# Nanobody design against a bacterial DUF86 domain-containing protein

Target, a DUF86 domain-containing protein: MPNPRDIRDYLHDILHDIDNARNFTSNMSLPEFQADEKTIYAVAKCLENIGEAVKRMPDDIRDKYNIIPWREIAGMRDILSHEYFQVEVAEMWITVQNDLQSLEDAVKQILSEMEFRQ

Starting nanobody, numbered sequentially rather than by an antibody scheme: EVQLVESGGGLVQPGGSLRLSCTASGMPLDPFSMGWYRQAPGNQRELAATISILGNTKYADSVKGRFTISRDKNTVYLQMNSLKPEDTAVYYCHLEYRSLLNGRGEYWGQGTQVTVSS

Predicted complex (target, then binder):
């Protein structure tokens, strides 16, 4: 079981990878992203890292914060690690543009609650 | 929740024109594709036209050269020219959403009647 400091570190890693994925695609259109293989790999790695950090979260954290789709996020990591060549670039783009905000909000809420418990 | 609101159907003489529109509303979305399917009485629903998030278009052979699909964000348009009696059908707006976190969803409008009759 990871200790509370390790859990906070994983949560900050998630926030960092969300920020990176957004920054890497900022000022870029989808056609530009599709043509930019280096940026595609960088974003894919960010999303994979998010899924890996989620897989390391203990069950009591997952049970307490069930608004986060833990299974789907972990599944994203498995797809990116094992079936990457079947992933459409447009799906990755849509994930970054539309789906990361709610995860970011939930992670920030968890971190705030952990701070108040100390 | 995603909702599709269609407009522009009606009665028109052969050789006439109609312009269909469909606006997606609900949660902020950047759909993977939008388009139009049609269903004549006694027939199966068939593709008329689609346009992807990249702007790639696909048309049924029966409408090529007469129909033009276009998209402005969450609104899709179908310009139907040189209409024929066989174009008589209910036209359904279709939207596809895809992401690594939320998977794949399809959404349909209520349908708008297009009738081509002398």
């Amino acid at each position: 079981m990871p200790n509370p400091r390790d859990i906070r570190d994983y949560l900050h890693d998630i926030l960092h990878d969300i920020d990176n994925a957004r920054n890497f695609t900022s000022n870029m259109s989808l056609p530009e992203f599709q043509a930019d293989e280096k940026t595609i790999y960088a974003v894919a790695k960010c999303l994979e890292n998010i899924g890996e950090a989620v897989k390391r979260m203990p069950d009591d954290i997952r049970d307490k914060y069930n608004i986060i789709p833990w299974r789907e996020i972990a599944g994203m990591r498995d797809i990116l690690s094992h079936e990457y060549f079947q992933v459409e670039v447009a799906e990755m783009w849509i994930t970054v543009q539309n789906d990361l905000q709610s995860l970011e909000d939930a992670v920030k809420q968890i971190l705030s609650e952990m701070e108040f418990r100390q | 929740e995603v909702q599709l609101v269609e407009s522009g159907g009606g009665l028109v003489q052969p050789g006439g024109s109609l312009r269909l529109s469909c606006t997606a509303s609900g949660m902020p979305l950047d759909p993977f594709s939008m388009g139009w399917y049609r269903q004549a009485p006694g027939n199966q629903r068939e593709l008329a036209a689609t346009i992807s998030i990249l702007g790639n278009t696909k048309y049924a052979d029966s409408v090529k050269g007469r129909f033009t699909i276009s998209r402005d964000k969450n609104t899709v348009y179908l310009q139907m020219n040189s209409l024929k009696p066989e174009d008589t059908a209910v036209y359904y707006c279709h939207l596809e959403y895809r992401s690594l976190l939320n998977g794949r969803g399809e959404y349909w409008g209520q349908g708008t009647q297009v009738t081509v009759s002398s």

All structures and binding outcomes here are computed predictions, not assay results.

## Round 1

The binder's phenylalanine 32 goes to valine and leucine 101 to arginine. Phe32 rests against target Glu88, Ala90 and Ile94, and Leu101 against target Ile73, Met76, Thr95 and Asp99. This variant is predicted to bind far more loosely than the starting design, with no reliable pose. Shrinking one hydrophobic contact and putting a charge into another could each be responsible.

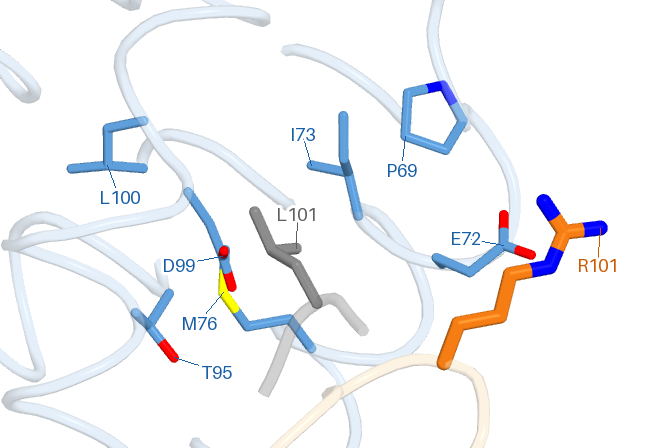
Leucine 101 to arginine, overlaid on the earlier pose near target Ile73, Met76 and Asp99, with the old side chain gray, the new one orange and target residues blue. The close-ups each come from a single predicted structure, whose polar contacts are dashed; the text follows the consensus of the predictions, so the two can differ.

## Round 2

Phenylalanine 32, which touches target Glu88, Ala90 and Ile94, goes to lysine. The modelled complex is less tight than the working design's, and its pose is uncertain. Lysine could in principle pair with target Glu88, but it probably cannot replace a ring against target Ala90 and Ile94.

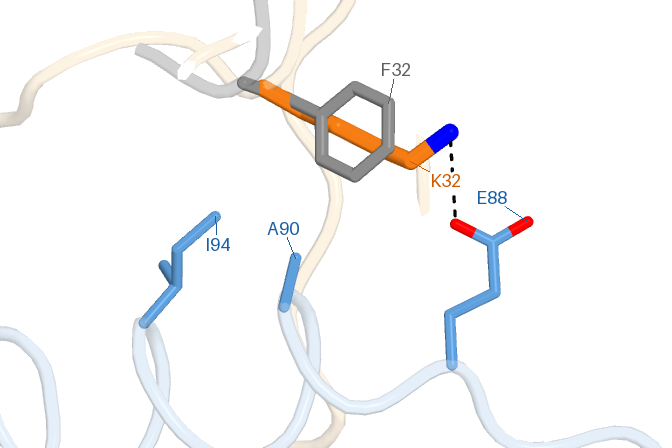
Phenylalanine 32 to lysine, with target Glu88, Ala90 and Ile94.

## Round 3

Phenylalanine 32, on that same patch, goes to tryptophan. The variant is a better predicted binder and becomes the working design. Trp32 keeps all three contacts and adds target Glu91. Binder Arg98 gains a salt bridge to target Glu91, while binder Ser99 and Leu100 reach target Ile94 and Met92, respectively. The larger ring may help partly by settling the neighboring CDR3 loop.

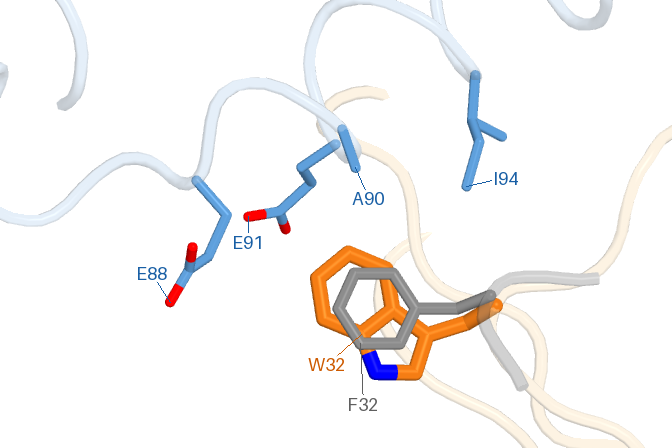
Phenylalanine 32 to tryptophan, with target Glu88, Ala90, Glu91 and Ile94.

## Round 4

Arginine 98 goes to threonine and asparagine 102 to serine. Arg98 forms the salt bridge with target Glu91, and Asn102 hydrogen-bonds to target Asp99. With these mutations, the binder is expected to hold the target more loosely. Thr98 offers target Glu91 a hydrogen bond instead, and Ser102 only grazes target Asp99. Either weakened polar contact could explain the loss.

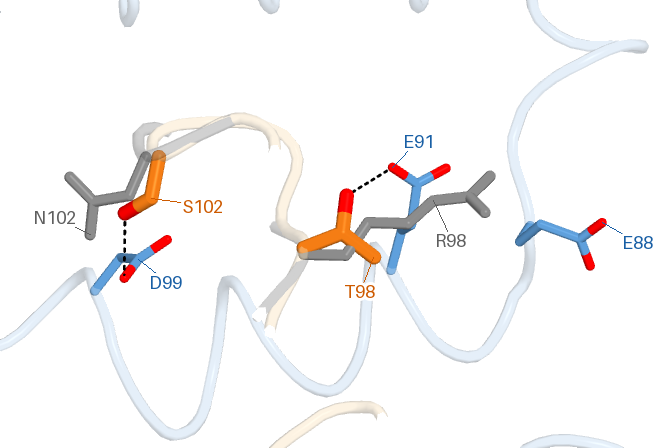
Arginine 98 to threonine and asparagine 102 to serine, with target Glu88, Glu91 and Asp99.

## Round 5

Leucine 54 goes to methionine, leucine 101 to phenylalanine and asparagine 102 to tyrosine. Leu54 touches target Leu30 and Gln34, Leu101 lies on the target patch around Ile73 and Met76, and Asn102 bonds to target Asp99. The computed complex is tighter, and all three mutations carry forward.

Met54 keeps the same partners. Phe101 extends to target Leu100 and Leu103, and Tyr102 trades the hydrogen bond for packing against target Pro69 and Asp99. Greater hydrophobic burial is a plausible cause, though no single mutation can be credited.

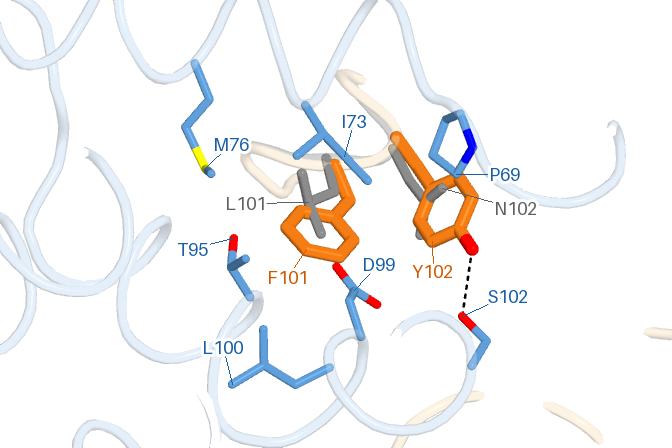
Leucine 101 to phenylalanine and asparagine 102 to tyrosine, with target Pro69, Ile73, Met76, Asp99 and Leu100.

## Round 6

Aspartate 30 goes to glycine, tyrosine 97 to isoleucine and serine 99 to asparagine. Asp30 hydrogen-bonds to target Trp93. Tyr97 and Ser99 both bond to target Asp99, and touch target Ile94 and Thr95, respectively. The variant is a far worse predicted binder than the working design. The pose shifts, Ile97 has no lasting contact, and Gly30 and Asn99 only brush the target. The lost hydrogen bonds probably helped hold the binder in register.

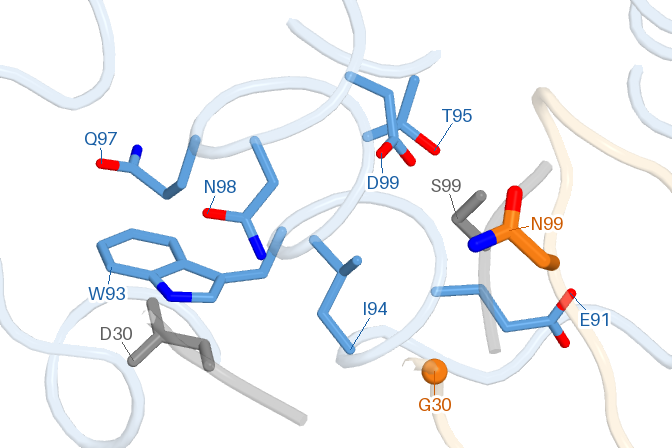
Serine 99 to asparagine and aspartate 30 to glycine, with target Trp93, Ile94, Thr95 and Asp99.

## Round 7

Proline 28 goes to glycine, phenylalanine 101 to serine and tyrosine 102 to arginine. Pro28 touches target Asn98, Phe101 fills the hydrophobic pocket at target Ile73 and Met76, and Tyr102 covers target Pro69 and Asp99. Predicted binding is much looser, and no dependable pose emerges. Removing two adjacent aromatic rings is a likely cause.

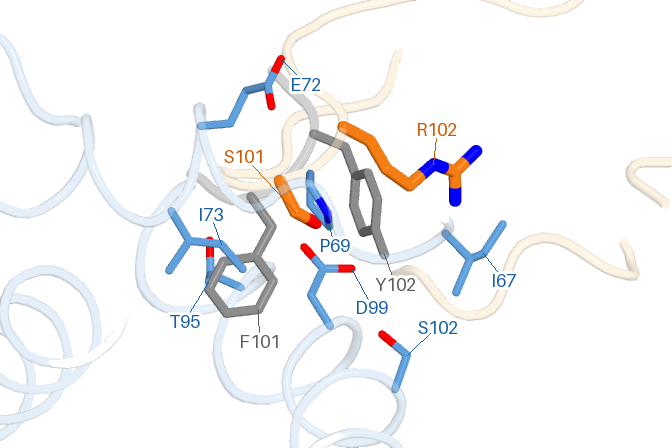
Phenylalanine 101 to serine and tyrosine 102 to arginine, overlaid on the earlier pose near target Pro69, Ile73 and Asp99.

## Round 8

Leucine 29, which only grazes target Asn98, goes to serine. The modelled complex is less tight than the working design's. Ser29 makes no lasting target contact, but so small a change in contacts does not explain the result.

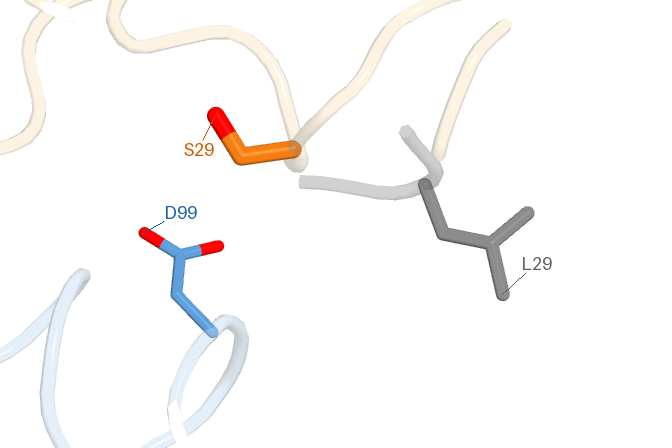
Leucine 29 to serine, with the old binder overlaid on the new pose and target Asp99 drawn.

## Round 9

Leucine 29 goes to tryptophan, proline 31 to leucine, leucine 100 to isoleucine and phenylalanine 101 to histidine. Leu29 and Pro31 skim target Asn98 and Ile94, respectively. Binder Leu100 packs against target Met76, Val87, Glu91, Met92 and Thr95, and Phe101 occupies its pocket. The variant is expected to be a far worse binder, and it has no reliable pose. Polar histidine may suit the pocket poorly, but four mutations prevent a firm attribution.

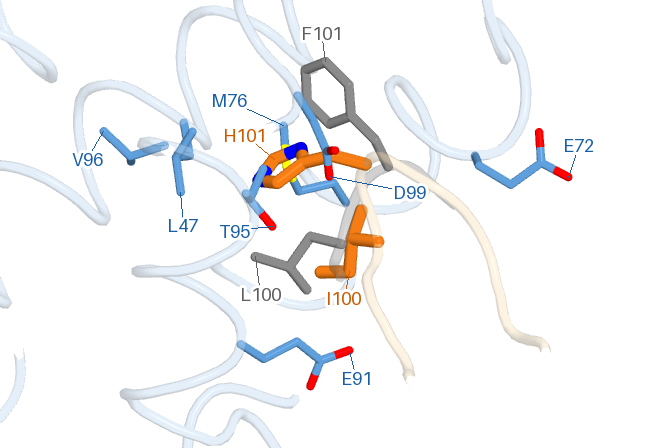
Leucine 100 to isoleucine and phenylalanine 101 to histidine, overlaid on the earlier pose near target Met76, Glu91 and Thr95.

## Round 10

Proline 31, lightly touching target Ile94, goes to histidine, and phenylalanine 101, in the pocket at target Ile73 and Met76, goes to serine. This binder is predicted to bind far more loosely and cannot be placed with confidence. Ser101 is shared with round 7, which suggests, without proving, that emptying the pocket is costly.

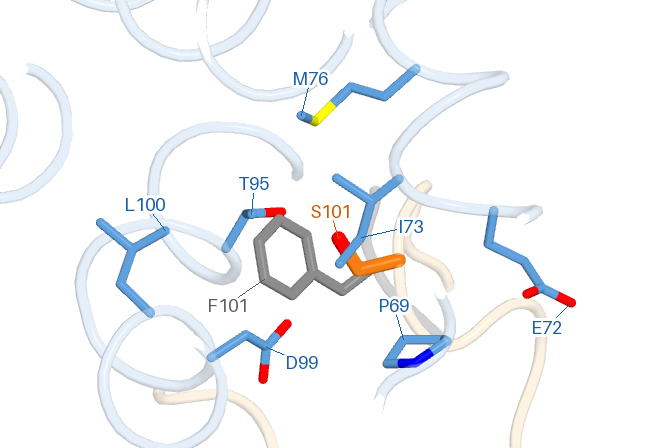
Phenylalanine 101 to serine, overlaid on the earlier pose near target Ile73, Met76 and Leu100.

## Round 11

Tryptophan 32 goes to valine, arginine 98 to isoleucine and phenylalanine 101 to tyrosine. Trp32 covers target Glu88, Ala90, Glu91 and Ile94, Arg98 pairs with target Glu91, and Phe101 fills the pocket. The computed complex is far less tight, with an uncertain pose. A lost ring, a lost salt bridge and a hydroxyl in a hydrophobic site could all contribute.

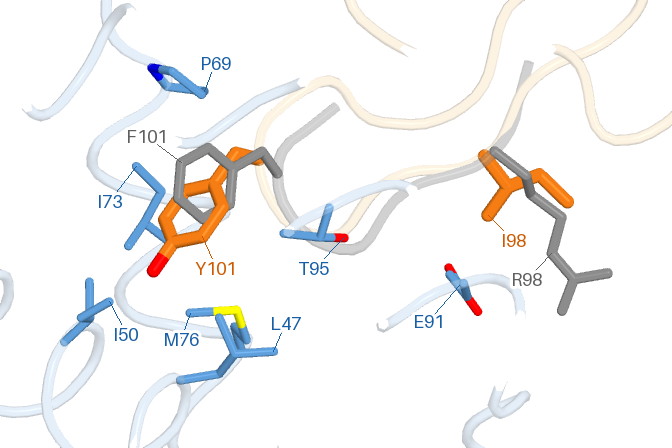
Phenylalanine 101 to tyrosine and arginine 98 to isoleucine, overlaid on the earlier pose near target Ile73, Met76 and Glu91.

## Round 12

Proline 28 goes to glycine, leucine 29 to serine, aspartate 30 to tyrosine and glycine 105 to arginine. Pro28 and, lightly, Leu29 touch target Asn98. Asp30 bonds to target Trp93, and Gly105 has no lasting contact. The variant is a better predicted binder and becomes the working design.

Tyr30 lies against target Trp93, Gln97 and Asn98, with a backbone hydrogen bond to the last. Binder Tyr97 also gains a hydrogen bond to target Asn98. Gly28 and Ser29 only brush that residue, and Arg105 makes no steady contact. The new ring is a plausible contributor, and the cost of Ser29 in round 8 is apparently offset or absent here.

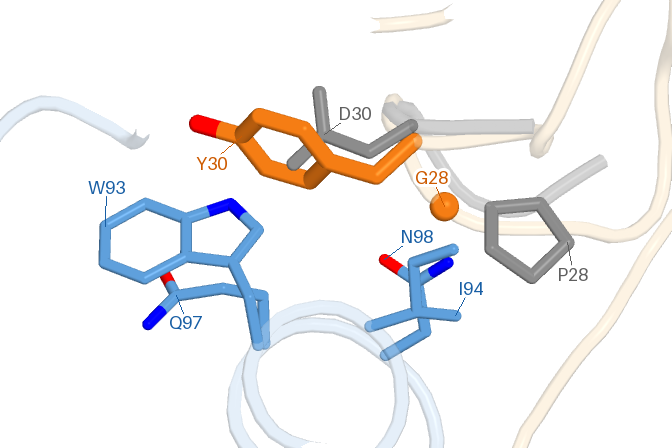
Aspartate 30 to tyrosine and proline 28 to glycine, with target Trp93, Ile94, Gln97 and Asn98.

## Round 13

Glycine 28 goes to glutamine, tyrosine 30 to arginine, tyrosine 97 to lysine and arginine 98 to lysine. Gly28 grazes target Asn98, Tyr30 covers target Trp93, Gln97 and Asn98, Tyr97 bonds to target Asn98 and Asp99, and Arg98 touches target Glu91. Predicted binding is looser. Gln28 remains peripheral, Arg30 only skims target Ile94, and Lys97 loses steady contact. Lys98 forms a salt bridge with target Glu88, which seems not to make up for the two tyrosines.

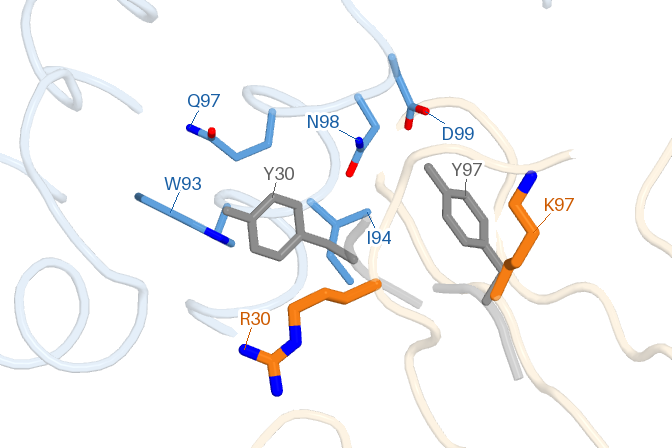
Tyrosine 30 to arginine and tyrosine 97 to lysine, with target Trp93, Ile94, Asn98 and Asp99.

## Round 14

Tyrosine 30, on target Trp93, Gln97 and Asn98, goes to serine. Leucine 100, on target Met76, Leu80, Val87, Met92 and Thr95, goes to isoleucine. The modelled complex is less tight than the working design's. Ser30 makes only glancing contacts. Ile100 keeps the backbone hydrogen bond to target Thr95 and gains target Glu91, but no longer packs against target Leu80 or Thr95. Lost packing at either site may be responsible.

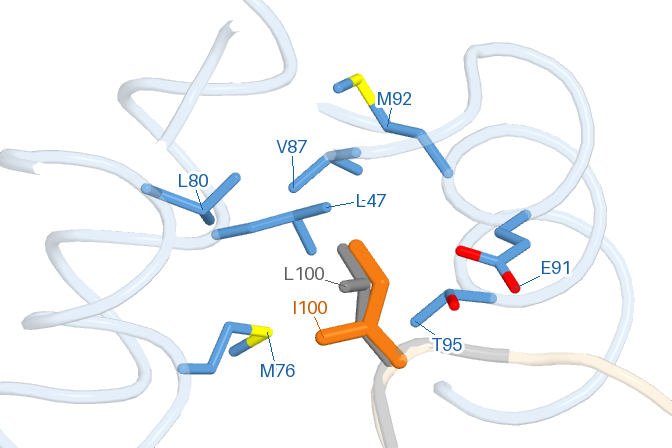
Leucine 100 to isoleucine, with target Met76, Leu80, Val87, Met92 and Thr95.

## Round 15

Methionine 54, on target Leu30, Pro31 and Gln34, goes to leucine, and phenylalanine 101, in its pocket, goes to methionine. The variant is predicted to be about as good a binder as the working design, which stays unchanged. Leu54 retains target Leu30 and Gln34. Met101 touches only target Pro69, Ile73 and Asp99, while binder Tyr102 gains a hydrogen bond to target Ser102. The pocket appears to accept a flexible hydrophobic chain as well as a ring.

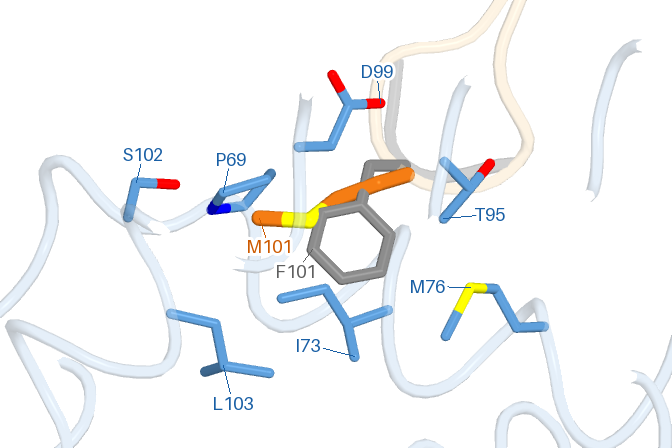
Phenylalanine 101 to methionine, with target Pro69, Ile73, Met76 and Asp99.

## Round 16

Proline 31 goes to isoleucine and asparagine 56 to isoleucine. Neither old residue has a lasting target contact. This binder is predicted to bind more tightly and becomes the working design. Ile31 just reaches target Ile94, Ile56 makes no steady contact, and binder Tyr30 stops packing against target Asn98. The contacts do not account for the gain.

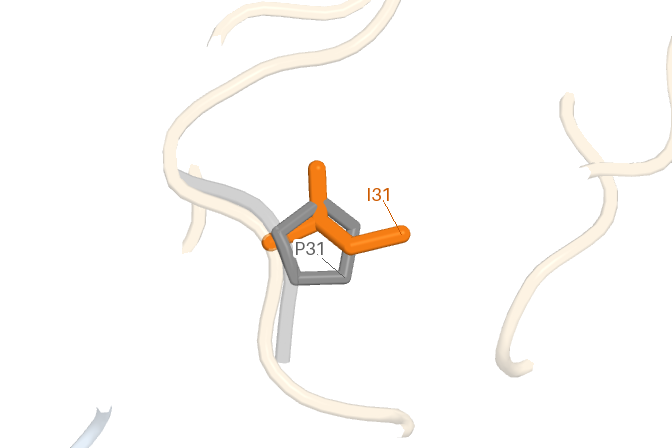
Proline 31 to isoleucine, with no target residue close enough to draw.

## Round 17

Tyrosine 30 goes to methionine, isoleucine 53 to methionine, serine 99 to alanine and leucine 100 to isoleucine. Tyr30 covers target Trp93, Ile94 and Gln97, and Ile53 touches target Leu30 and Ile94. Ser99 bonds to target Asp99, and binder Leu100 sits among target Met76, Leu80, Val87 and Met92. The computed complex is far less tight and lacks a dependable pose. Alanine cannot make serine's hydrogen bond, and three altered packing sites may compound that loss.

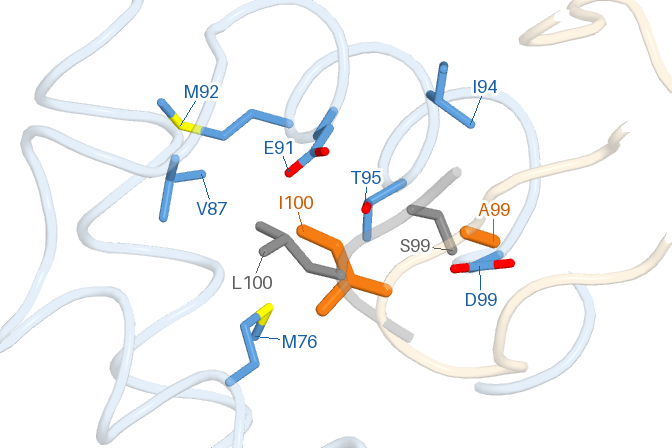
Leucine 100 to isoleucine and serine 99 to alanine, with target Met76, Val87, Met92, Thr95 and Asp99.

## Round 18

Tryptophan 32, on target Glu88, Ala90 and Ile94, goes to phenylalanine, and glutamate 106, with no lasting contact, goes to aspartate. The variant is expected to bind about as well as the working design and is not carried forward. Phe32 keeps the same partners, and Asp106 makes no steady contact. Binder Arg98 loses its salt bridge to target Glu91, while binder Tyr30 and Met54 regain target Asn98 and Pro31, respectively. Tryptophan's advantage in round 3 may depend on the surrounding sequence.

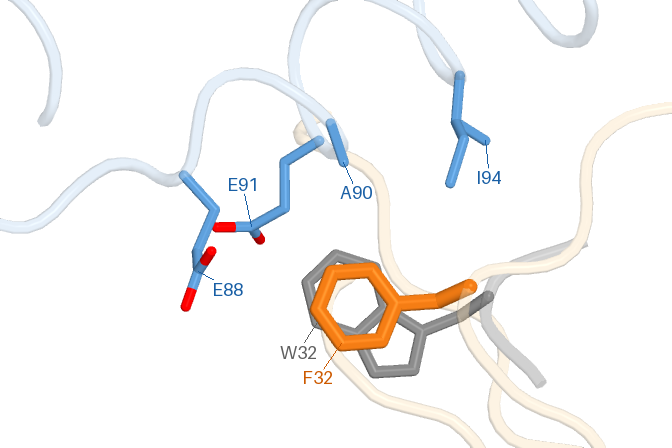
Tryptophan 32 to phenylalanine, with target Glu88, Ala90, Glu91 and Ile94.

## The final design

The best design comes from round 16 and carries the mutations of rounds 3, 5, 12 and 16. It is predicted to bind far better than the start, with a confidently modelled interface.

Final sequence: EVQLVESGGGLVQPGGSLRLSCTASGMGSYIWSMGWYRQAPGNQRELAATISIMGITKYADSVKGRFTISRDKNTVYLQMNSLKPEDTAVYYCHLEYRSLFYGRREYWGQGTQVTVSS

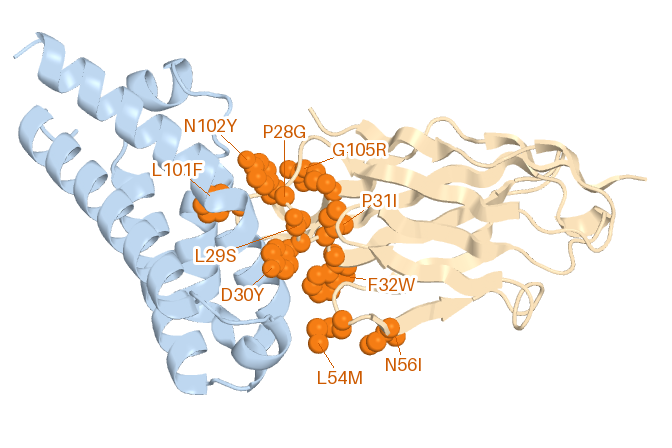
The final complex, with the target pale blue, the binder pale orange and side chains that differ from the start as orange spheres.

## What this target wants from a binder

The predictions favor hydrophobic anchors at the tip of CDR3: leucine at binder position 100, against target Met76, Leu80, Val87 and Met92, and phenylalanine or methionine at 101, by target Ile73. Beside them, binder Tyr97 and Ser99 hydrogen-bond to target Asp99, Arg98 pairs with target Glu91, and Tyr102 covers target Pro69.

In CDR1, they favor tyrosine at 30, against target Trp93 and Gln97, and tryptophan or phenylalanine at 32, over target Ala90 and Ile94. In CDR2, hydrophobic side chains at 53 and 54 cover target Leu30.

They disfavor small or charged replacements for the rings at 30 and 32, polar or charged groups at 101, isoleucine at 100, and loss of the hydrogen bonds to target Asp99. Most of these warnings rest on combined mutations, so individual costs remain uncertain.